Biochemist: A phenylalanine sits in a loop of our target, tRNA pseudouridine synthase A from Bacillota, with a histidine and an arginine close by. How does a 94-residue minibinder fit against it?

Target: MRNIKLTIEYDGSRFNGWQKQSDQRTVEGELEKAIKRTTGEEVKLIASGRTDTGVHAYGQVANFLTGCTIPGEKFLYAVNDRLPDDVSVKASEEVARSFHSRFSAHRKTYRYVFLNEDVRSPIYRNYAYQVKHELDFKSMKKAIKHFVGRQDYSSFVANRSNKQKNIRTVYSTRIRKDGNFIEFEIEGNGFLHNMVRIIAGTLVEVGHGKRSPDSIPGLIECKDRHLSGHTAPAEGLYLLKVFY

Starting binder: MTREELKKAMKELKKLMKKFEKSTSKKDKEKQIEAMIEAFKEVMKENFQFLGPDVNVDDLNLQALDLGDESPDEKFEELKELLEEMQYRIEAED

Predicted complex (target, then binder):
């Protein structure tokens, strides 16, 4: 059996997330269907991590074992011929049998996109979190620096029952403004469910002056989700890259 | 660890999964899923050879099993997929 790694781009707006579900259109479901059409095999596709309904990806990674003899770097062409327009394989390669998309990963980068504009944008409705009223970009830029480090991110997970095992390392954050778009990027060794979206929602509250950028260290130390910001919507979130 | 020990460990995980499927209480499901996640991590640590002969257990990202705020049923479905993938890898070494 050969181990094939796929790098995958998708527009999440018309999917019910990554994970295959009964009677729901999912990214995993479309990929497994296309692979079956290509190889004749029922394969088990494993992703580096799930993405929720509406979340996008530029560089999701998944792997599967196959007996198919197609060269690893050629898989993307055959599979893409059988995929809908809102998902594509950007790269494919044969990898060591020990490679595992989830357990071999040591770093991920996410982007969160805001559109700071009062009038509703139909064009960007599925691709950015539109936020009314001016955001103080300098305050947001000051706030993001506090998220870097090995910290307990319990304030940034919606888990009601588990207050342990929330230590993660964030290696870098950056934020940029281009016209009315604000792009927040964060890189870390692993992210809790909704973590980036809660950080993004907290940054909106900073940008509106509802919270001081200097309050973020105290918010992290309090380990209380109820004191952090709202969970920002899925349409602003993009999985950029997974590192191995 | 031997192939027989791995198969025994996989059978124990399946028993925990069946217990979860029989539970009707949200509180019991939450407790059971946490126990299943920890048992799954221990199986991975003890049986990492199912991934391949050159895997170093210290390089495994077991934090990927910390599923956060998902419902117990969502966590269960993810663990089920991972268990099925583990079985597929074990069978592929035959």
């Amino acid at each position: 059996m050969r181990n094939i790694k796929l790098t995958i781009e998708y527009d999440g707006s018309r999917f019910n997330g990554w994970q295959k579900q009964s009677d729901q259109r999912t990214v995993e479901g479309e990929l497994e269907k296309a692979i079956k059409r290509t190889t004749g095999e029922e394969v088990k596709l494993i992703a580096s991590g799930r993405t929720d309904t509406g979340v996008h990806a530029y560089g999701q990674v998944a792997n599967f074992l196959t007996g198919c003899t197609i060269p690893g770097e050629k898989f993307l062409y055959a599979v893409n011929d059988r995929l809908p327009d809102d998902v594509s394989v950007k790269a494919s390669e044969e990898v060591a049998r020990s490679f595992h998309s989830r357990f071999s990963a040591h770093r991920k980068t996410y982007r969160y996109v805001f559109l700071n504009e009062d009038v509703r944008s139909p064009i960007y409705r599925n691709y950015a979190y539109q936020v009314k009223h001016e955001l103080d970009f300098k305050s947001m830029k000051k706030a993001i620096k506090h998220f870097v480090g090995r910290q307990d991110y319990s304030s940034f997970v919606a888990n009601r029952s588990n207050k342990q095992k929330n230590i993660r390392t964030v290696y870098s954050t950056r934020i940029r403004k281009d016209g009315n778009f604000i792009e927040f990027e964060i890189e870390g060794n692993g992210f809790l469910h909704n973590m980036v979206r809660i950080i993004a929602g907290t940054l909106v509250e900073v940008g509106h002056g509802k919270r001081s950028p200097d309050s973020i260290p105290g918010l992290i130390e309090c380990k209380d989700r109820h004191l952090s910001g709202h969970t920002a919507p899925a349409e602003g979130l993009y999985l950029l890259k997974v590192f191995y | 660890m031997t192939r027989e020990e791995l198969k025994k460990a996989m059978k124990e995980l399946k028993k925990l999964m069946k217990k979860f499927e029989k539970s009707t209480s949200k509180k019991d499901k939450e407790k059971q899923i946490e126990a299943m996640i920890e048992a799954f991590k221990e199986v991975m640590k003890e049986n990492f050879q199912f991934l391949g002969p050159d895997v170093n257990v210290d390089d495994l990202n077991l934090q990927a099993l910390d599923l956060g705020d998902e419902s117990p049923d969502e966590k269960f479905e993810e663990l089920k997929e991972l268990l099925e993938e583990m079985q597929y890898r074990i069978e592929a070494e035959d």

Structural biologist: That is the target's F103, touched by the binder's M44, N61, A64 and L65. The binder's fourth helix runs past the target's K44, I46, H100 and R102, while a binder loop reaches N159 and H193. All structures and outcomes here are computed, with no experiment behind them.

Biochemist: Round one mutates the binder's D69 to glycine. What does D69G do?

Structural biologist: It brings a predicted gain and becomes the incumbent, the design to beat. The aspartate lay against the target's A158, N159 and H193, hydrogen bonding to H193. Glycine instead bonds to N159 through its backbone, and the binder's G68 pairs with the backbone of H193, although its D66 loses a salt bridge to the target's R168. A more flexible loop probably settles closer.

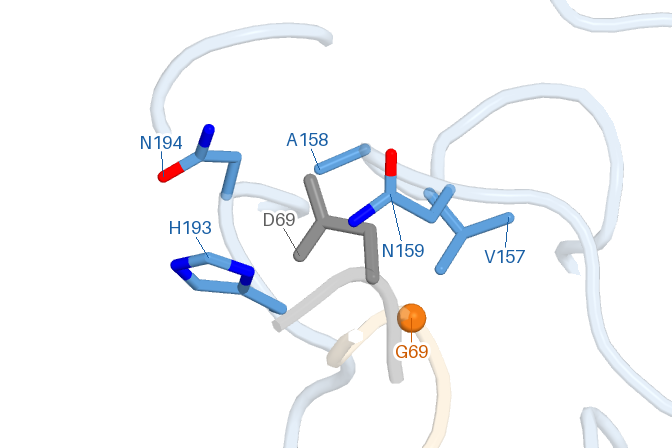
D69G near the target's N159 and H193, with the old side chain gray, the new residue orange and target residues blue. In every panel, a dashed line is a polar contact in that particular model; some don't hold up in repeat predictions, and the text doesn't count them.

Biochemist: What about N61S?

Structural biologist: It scores far below the incumbent, with no reliable placement on the target. The loop asparagine rests against the target's F103, pairs with its backbone and hydrogen bonds to the backbone of A105. Serine may be too short to maintain that arrangement.

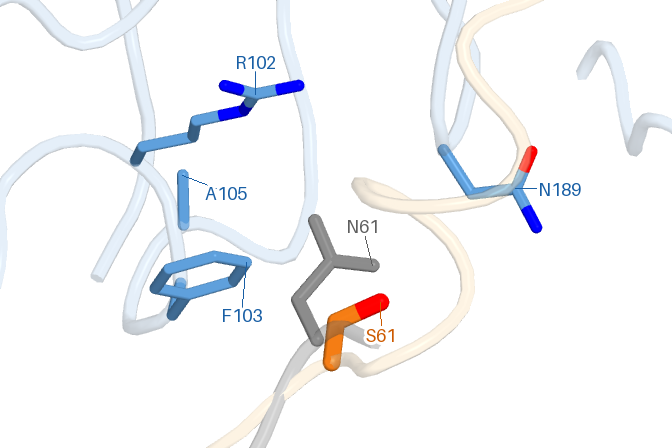
N61S beside the target's R102, F103 and A105.

Biochemist: And D66E together with E70I?

Structural biologist: A large predicted loss, and the docking becomes uncertain. D66, in helix three, only grazes the target's R168, whereas E70, in the loop, forms a salt bridge with R50 and leans on H193. Isoleucine cannot supply that charge, but either mutation could be responsible.

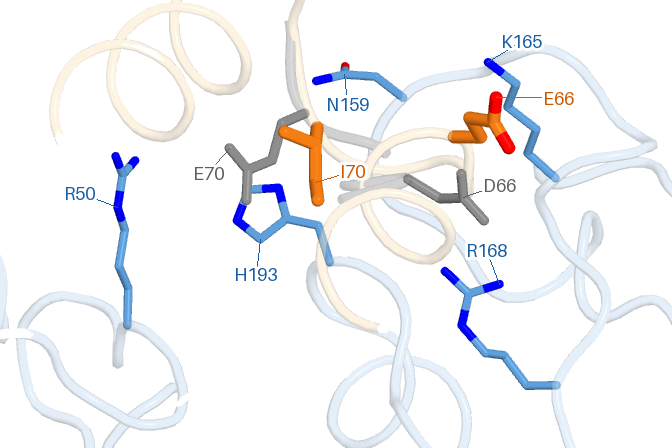
D66E and E70I overlaid on the earlier pose, near the target's R50, R168 and H193.

Biochemist: How do V55I and E85I fare as a pair?

Structural biologist: They score far below, without a dependable complex. The loop residue V55 touches the target's S98. E85, in helix four, lies along the target's K44 and I46 and hydrogen bonds to H100. Isoleucine would forfeit that bond, though its effect is entangled with the extra bulk at 55.

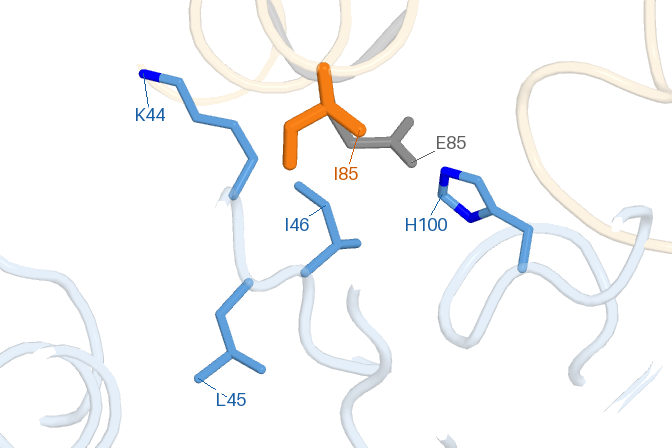
E85I overlaid on the earlier pose, by the target's K44, I46 and H100.

Biochemist: What happens with D66Q alone?

Structural biologist: The result is a predicted loss. The aspartate's marginal touch on the target's R168 gives way to no lasting contact. The binder's A64 gains a hydrogen bond to R102, but its E70 loses the R50 salt bridge and its Y88 leaves M1. Position 66 may act indirectly, by setting up the neighbouring loop.

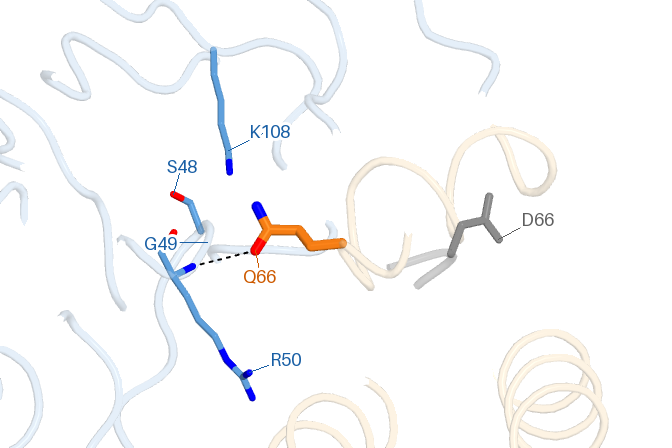
D66Q with the old binder laid onto the new pose, near the target's G49, R50 and K108.

Biochemist: Suppose we combine E74D and R89S in helix four.

Structural biologist: That scores far below the incumbent and leaves the binder's position unresolved. E74 only brushes the target's R50 and H193, while R89 lies against the target's L65 and hydrogen bonds to the backbones of R97 and F99. Losing arginine's reach is a plausible cause, but both side chains shorten at once.

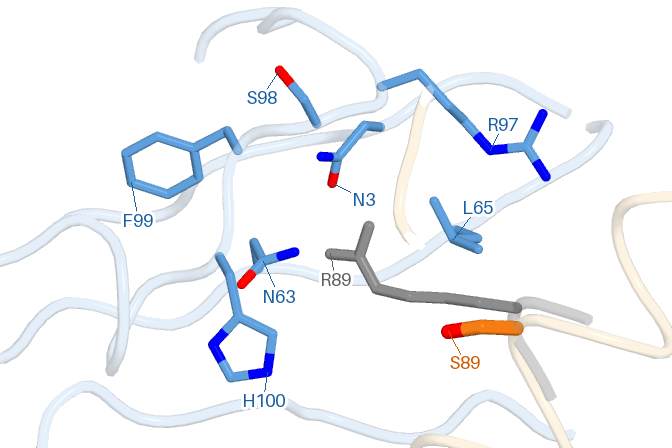
R89S facing the target's L65, R97 and F99.

Biochemist: What does M44V do in the binder's second helix?

Structural biologist: It scores above the incumbent and replaces it, keeping D69G. Valine touches the target's F103, as methionine did. The binder's F48 now meets H100, its E81 meets Q19 and its L82 meets R102, while contacts from L82 to F103, Y88 to M1 and E93 to R97 disappear. The smaller side chain may let the helices reseat, though this exchange doesn't clearly explain the gain.

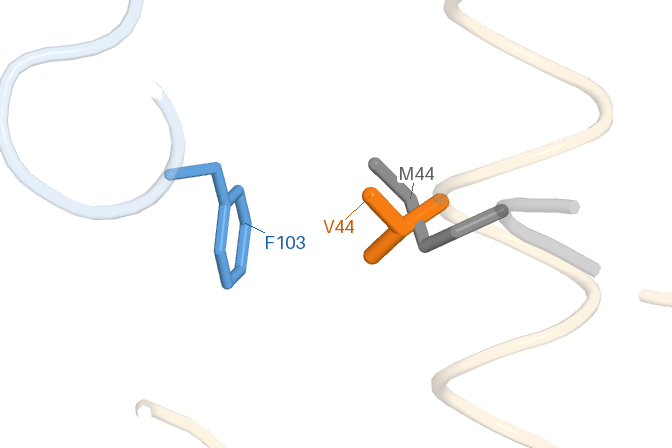
M44V next to the target's F103.

Biochemist: How about N61D with E78R?

Structural biologist: The predicted loss is large, with no trustworthy arrangement of the chains. Aspartate lacks the amide donor that N61 can offer the backbone of the target's A105. Meanwhile E78, in helix four, bridges the target's R50 and R102, so arginine there would face like charges. Either could be enough.

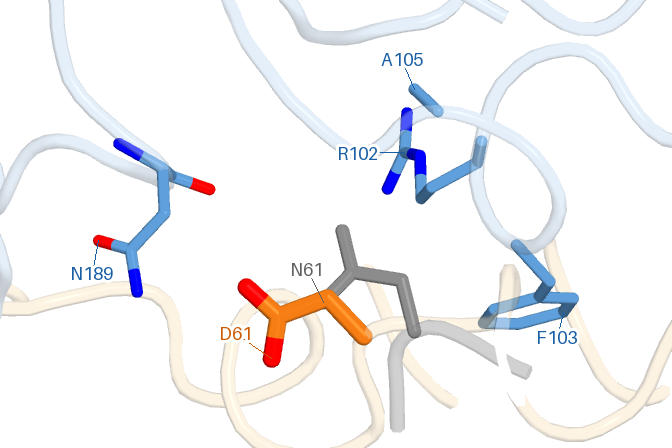
N61D overlaid on the earlier pose, beside the target's F103 and A105.

Biochemist: And G68D with R89M?

Structural biologist: This pair scores below the incumbent, and the binder shifts. D68 forms a salt bridge with the target's R50 and touches H193, but glycine's backbone pairing with H193 is gone. M89 contacts the target's I46 and L65 and bonds to R97 through backbone, giving up arginine's bond to F99. The binder's N61 also loses its A105 bond, and its E70 loses the R50 bridge, so the new salt bridge comes at a price.

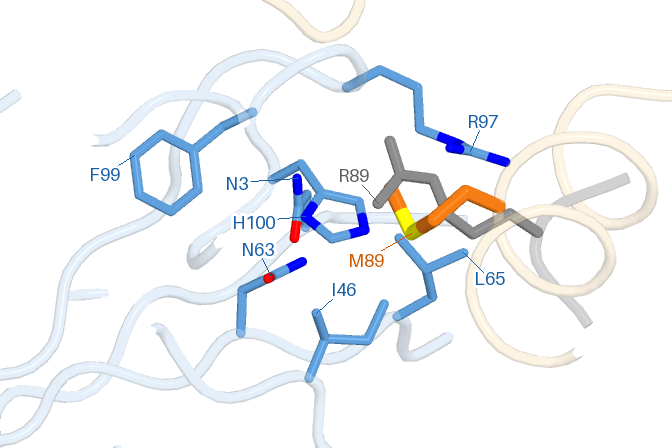
R89M among the target's I46, L65, R97 and F99.

Biochemist: What comes of N61K plus G69Y?

Structural biologist: A large predicted loss, with no convincing docked structure. Lysine replaces the compact amide beside the target's F103 and A105, and tyrosine puts a ring where G69's backbone bonds to N159 and H193. Crowding at either site could explain it.

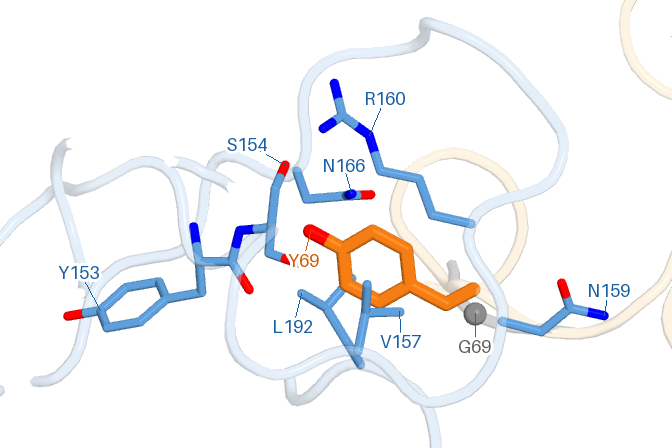
G69Y overlaid on the earlier pose, near the target's V157, N159 and L192.

Biochemist: And R89M by itself?

Structural biologist: It scores about level, so the incumbent stays. Methionine keeps arginine's contacts with the target's L65 and H100, adds I46 and bonds to R97 through backbone. Elsewhere, the binder's N61 and Q63 gain hydrogen bonds while its G68 and G69 lose theirs to H193. Position 89 apparently can do without a charge, which points to G68D, alone or in combination, as the source of the loss when it accompanies R89M.

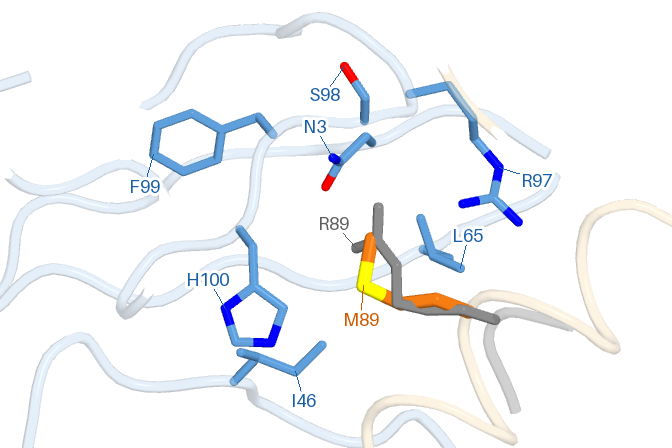
R89M alongside the target's I46, L65, R97 and H100.

Biochemist: How does the binder take L65M with E93R?

Structural biologist: It scores far below, and no credible pose emerges. The binder's L65, in helix three, sits against the target's F103, and its E93, ending helix four, is just within reach of R97. Methionine may fit the ring less well, or the new arginine may repel R97; the round cannot distinguish them.

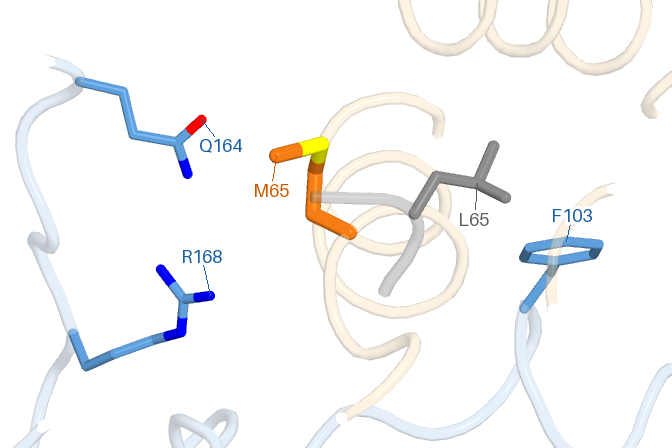
L65M overlaid on the earlier pose, near the target's F103 and R168.

Biochemist: What about E81M, in helix four?

Structural biologist: There is essentially no predicted change, and it is not kept. Glutamate hydrogen bonds to the target's Q19 but sits near the like-charged E28. Methionine touches Q19 and I46, so losing the bond may be offset by less repulsion and added nonpolar contact.

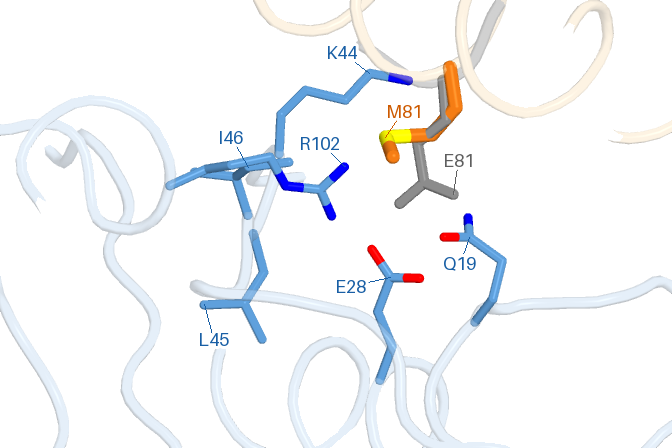
E81M near the target's Q19, E28 and I46.

Biochemist: And L51I together with L82V?

Structural biologist: That gives a large predicted gain, and both join the incumbent. In helix two, I51 touches the target's R97 as well as leucine's partner, S98. In helix four, V82 contacts F103, where leucine met I46 and R102. New hydrogen bonds run from the binder's N61 and Q63 to the backbones of R102 and N189, and from its K75 to Q164. A64's contact with F103, G69's bond to H193 and E70's bridge to R50 go. The branched side chains may seat the helices better, but neither earns the credit alone.

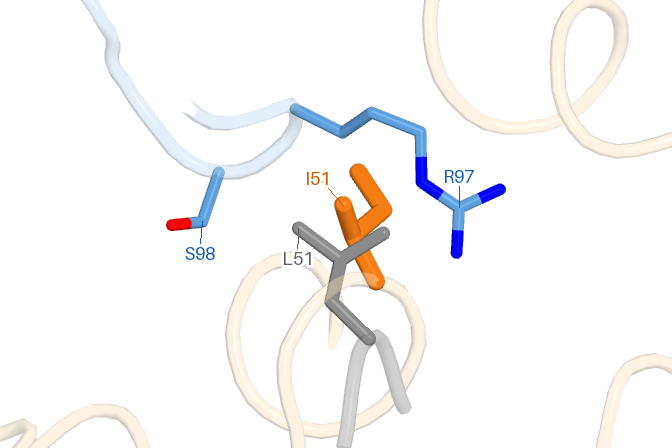
L51I beside the target's R97 and S98.

Biochemist: What does E78Q do?

Structural biologist: It scores about even with the incumbent, which stands. Glutamine still touches the target's R50 but gives up the salt bridges to R50 and R102. The binder's E85 picks up a bridge to R102, perhaps compensating.

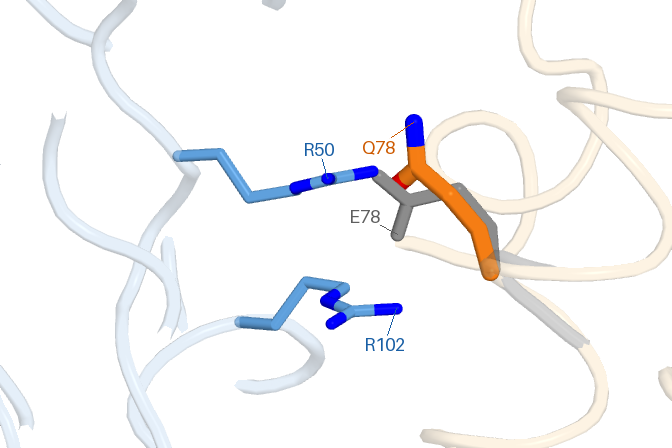
E78Q by the target's R50 and R102.

Biochemist: How does L60Y fare?

Structural biologist: It scores far below the incumbent. Like leucine, this loop tyrosine touches the target's F103, and it adds a hydrogen bond to the backbone of S98. But the binder's N61 loses its packing against F103 and its bond to R102, and its I51 leaves S98. The larger ring seems to displace neighbours that matter more than the bond it adds.

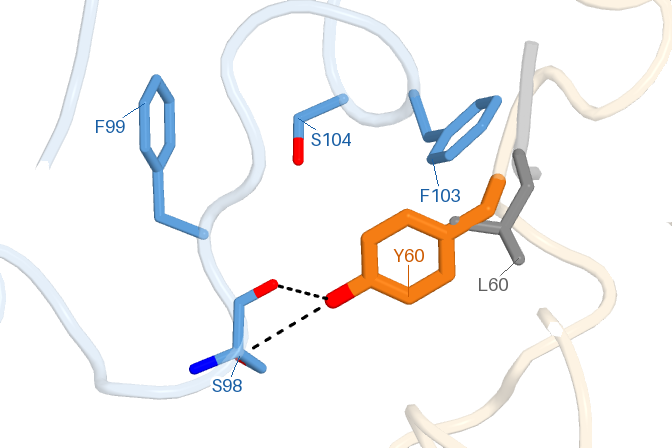
L60Y near the target's S98, F99 and F103.

Biochemist: And E85H?

Structural biologist: Another large predicted loss, with the binder's placement in doubt. Glutamate stretches along the target's K44 and I46 to hydrogen bond with H100. Histidine, like the isoleucine paired with V55I, lacks its charge and flexible reach, which may be what this basic patch needs.

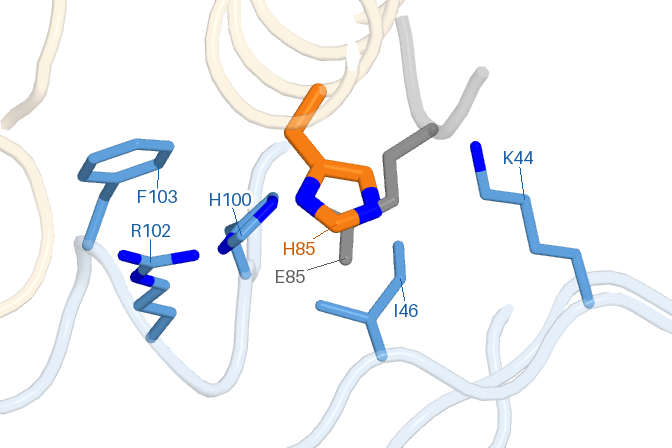
E85H facing the target's K44, I46 and H100.

Biochemist: Which design comes out best overall?

Structural biologist: The one carrying M44V, L51I, D69G and L82V. It scores far above the start, with a confidently predicted interface.

Final binder: MTREELKKAMKELKKLMKKFEKSTSKKDKEKQIEAMIEAFKEVVKENFQFIGPDVNVDDLNLQALDLGGESPDEKFEELKEVLEEMQYRIEAED

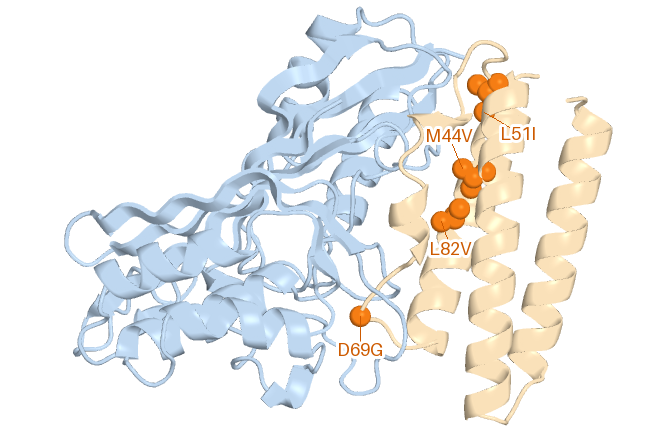
The whole final complex, with the target pale blue, the binder pale orange and side chains that differ from the start as orange spheres.

Biochemist: So what does this target want from a binder?

Structural biologist: The predictions favor surrounding the target's F103 with the binder's aliphatic V44, L60, L65 and V82, plus F48, and placing I51 against the target's R97 and S98. They favor asparagine at binder position 61, bonding to the target backbone around F103, and glycines at 68 and 69, whose backbones pair with the target's H193 and N159. The binder also does best keeping glutamate at 85, by the target's H100, and aspartate at 66. Its position 89 accepts a long side chain, arginine or methionine, and 78 and 81 each tolerate a neutral replacement.

They argue against serine at 61, tyrosine at 60, glutamine at 66 and histidine at 85. Side chains on the two glycines and positive charges facing the target's arginines also look risky, though that evidence comes only from paired mutations.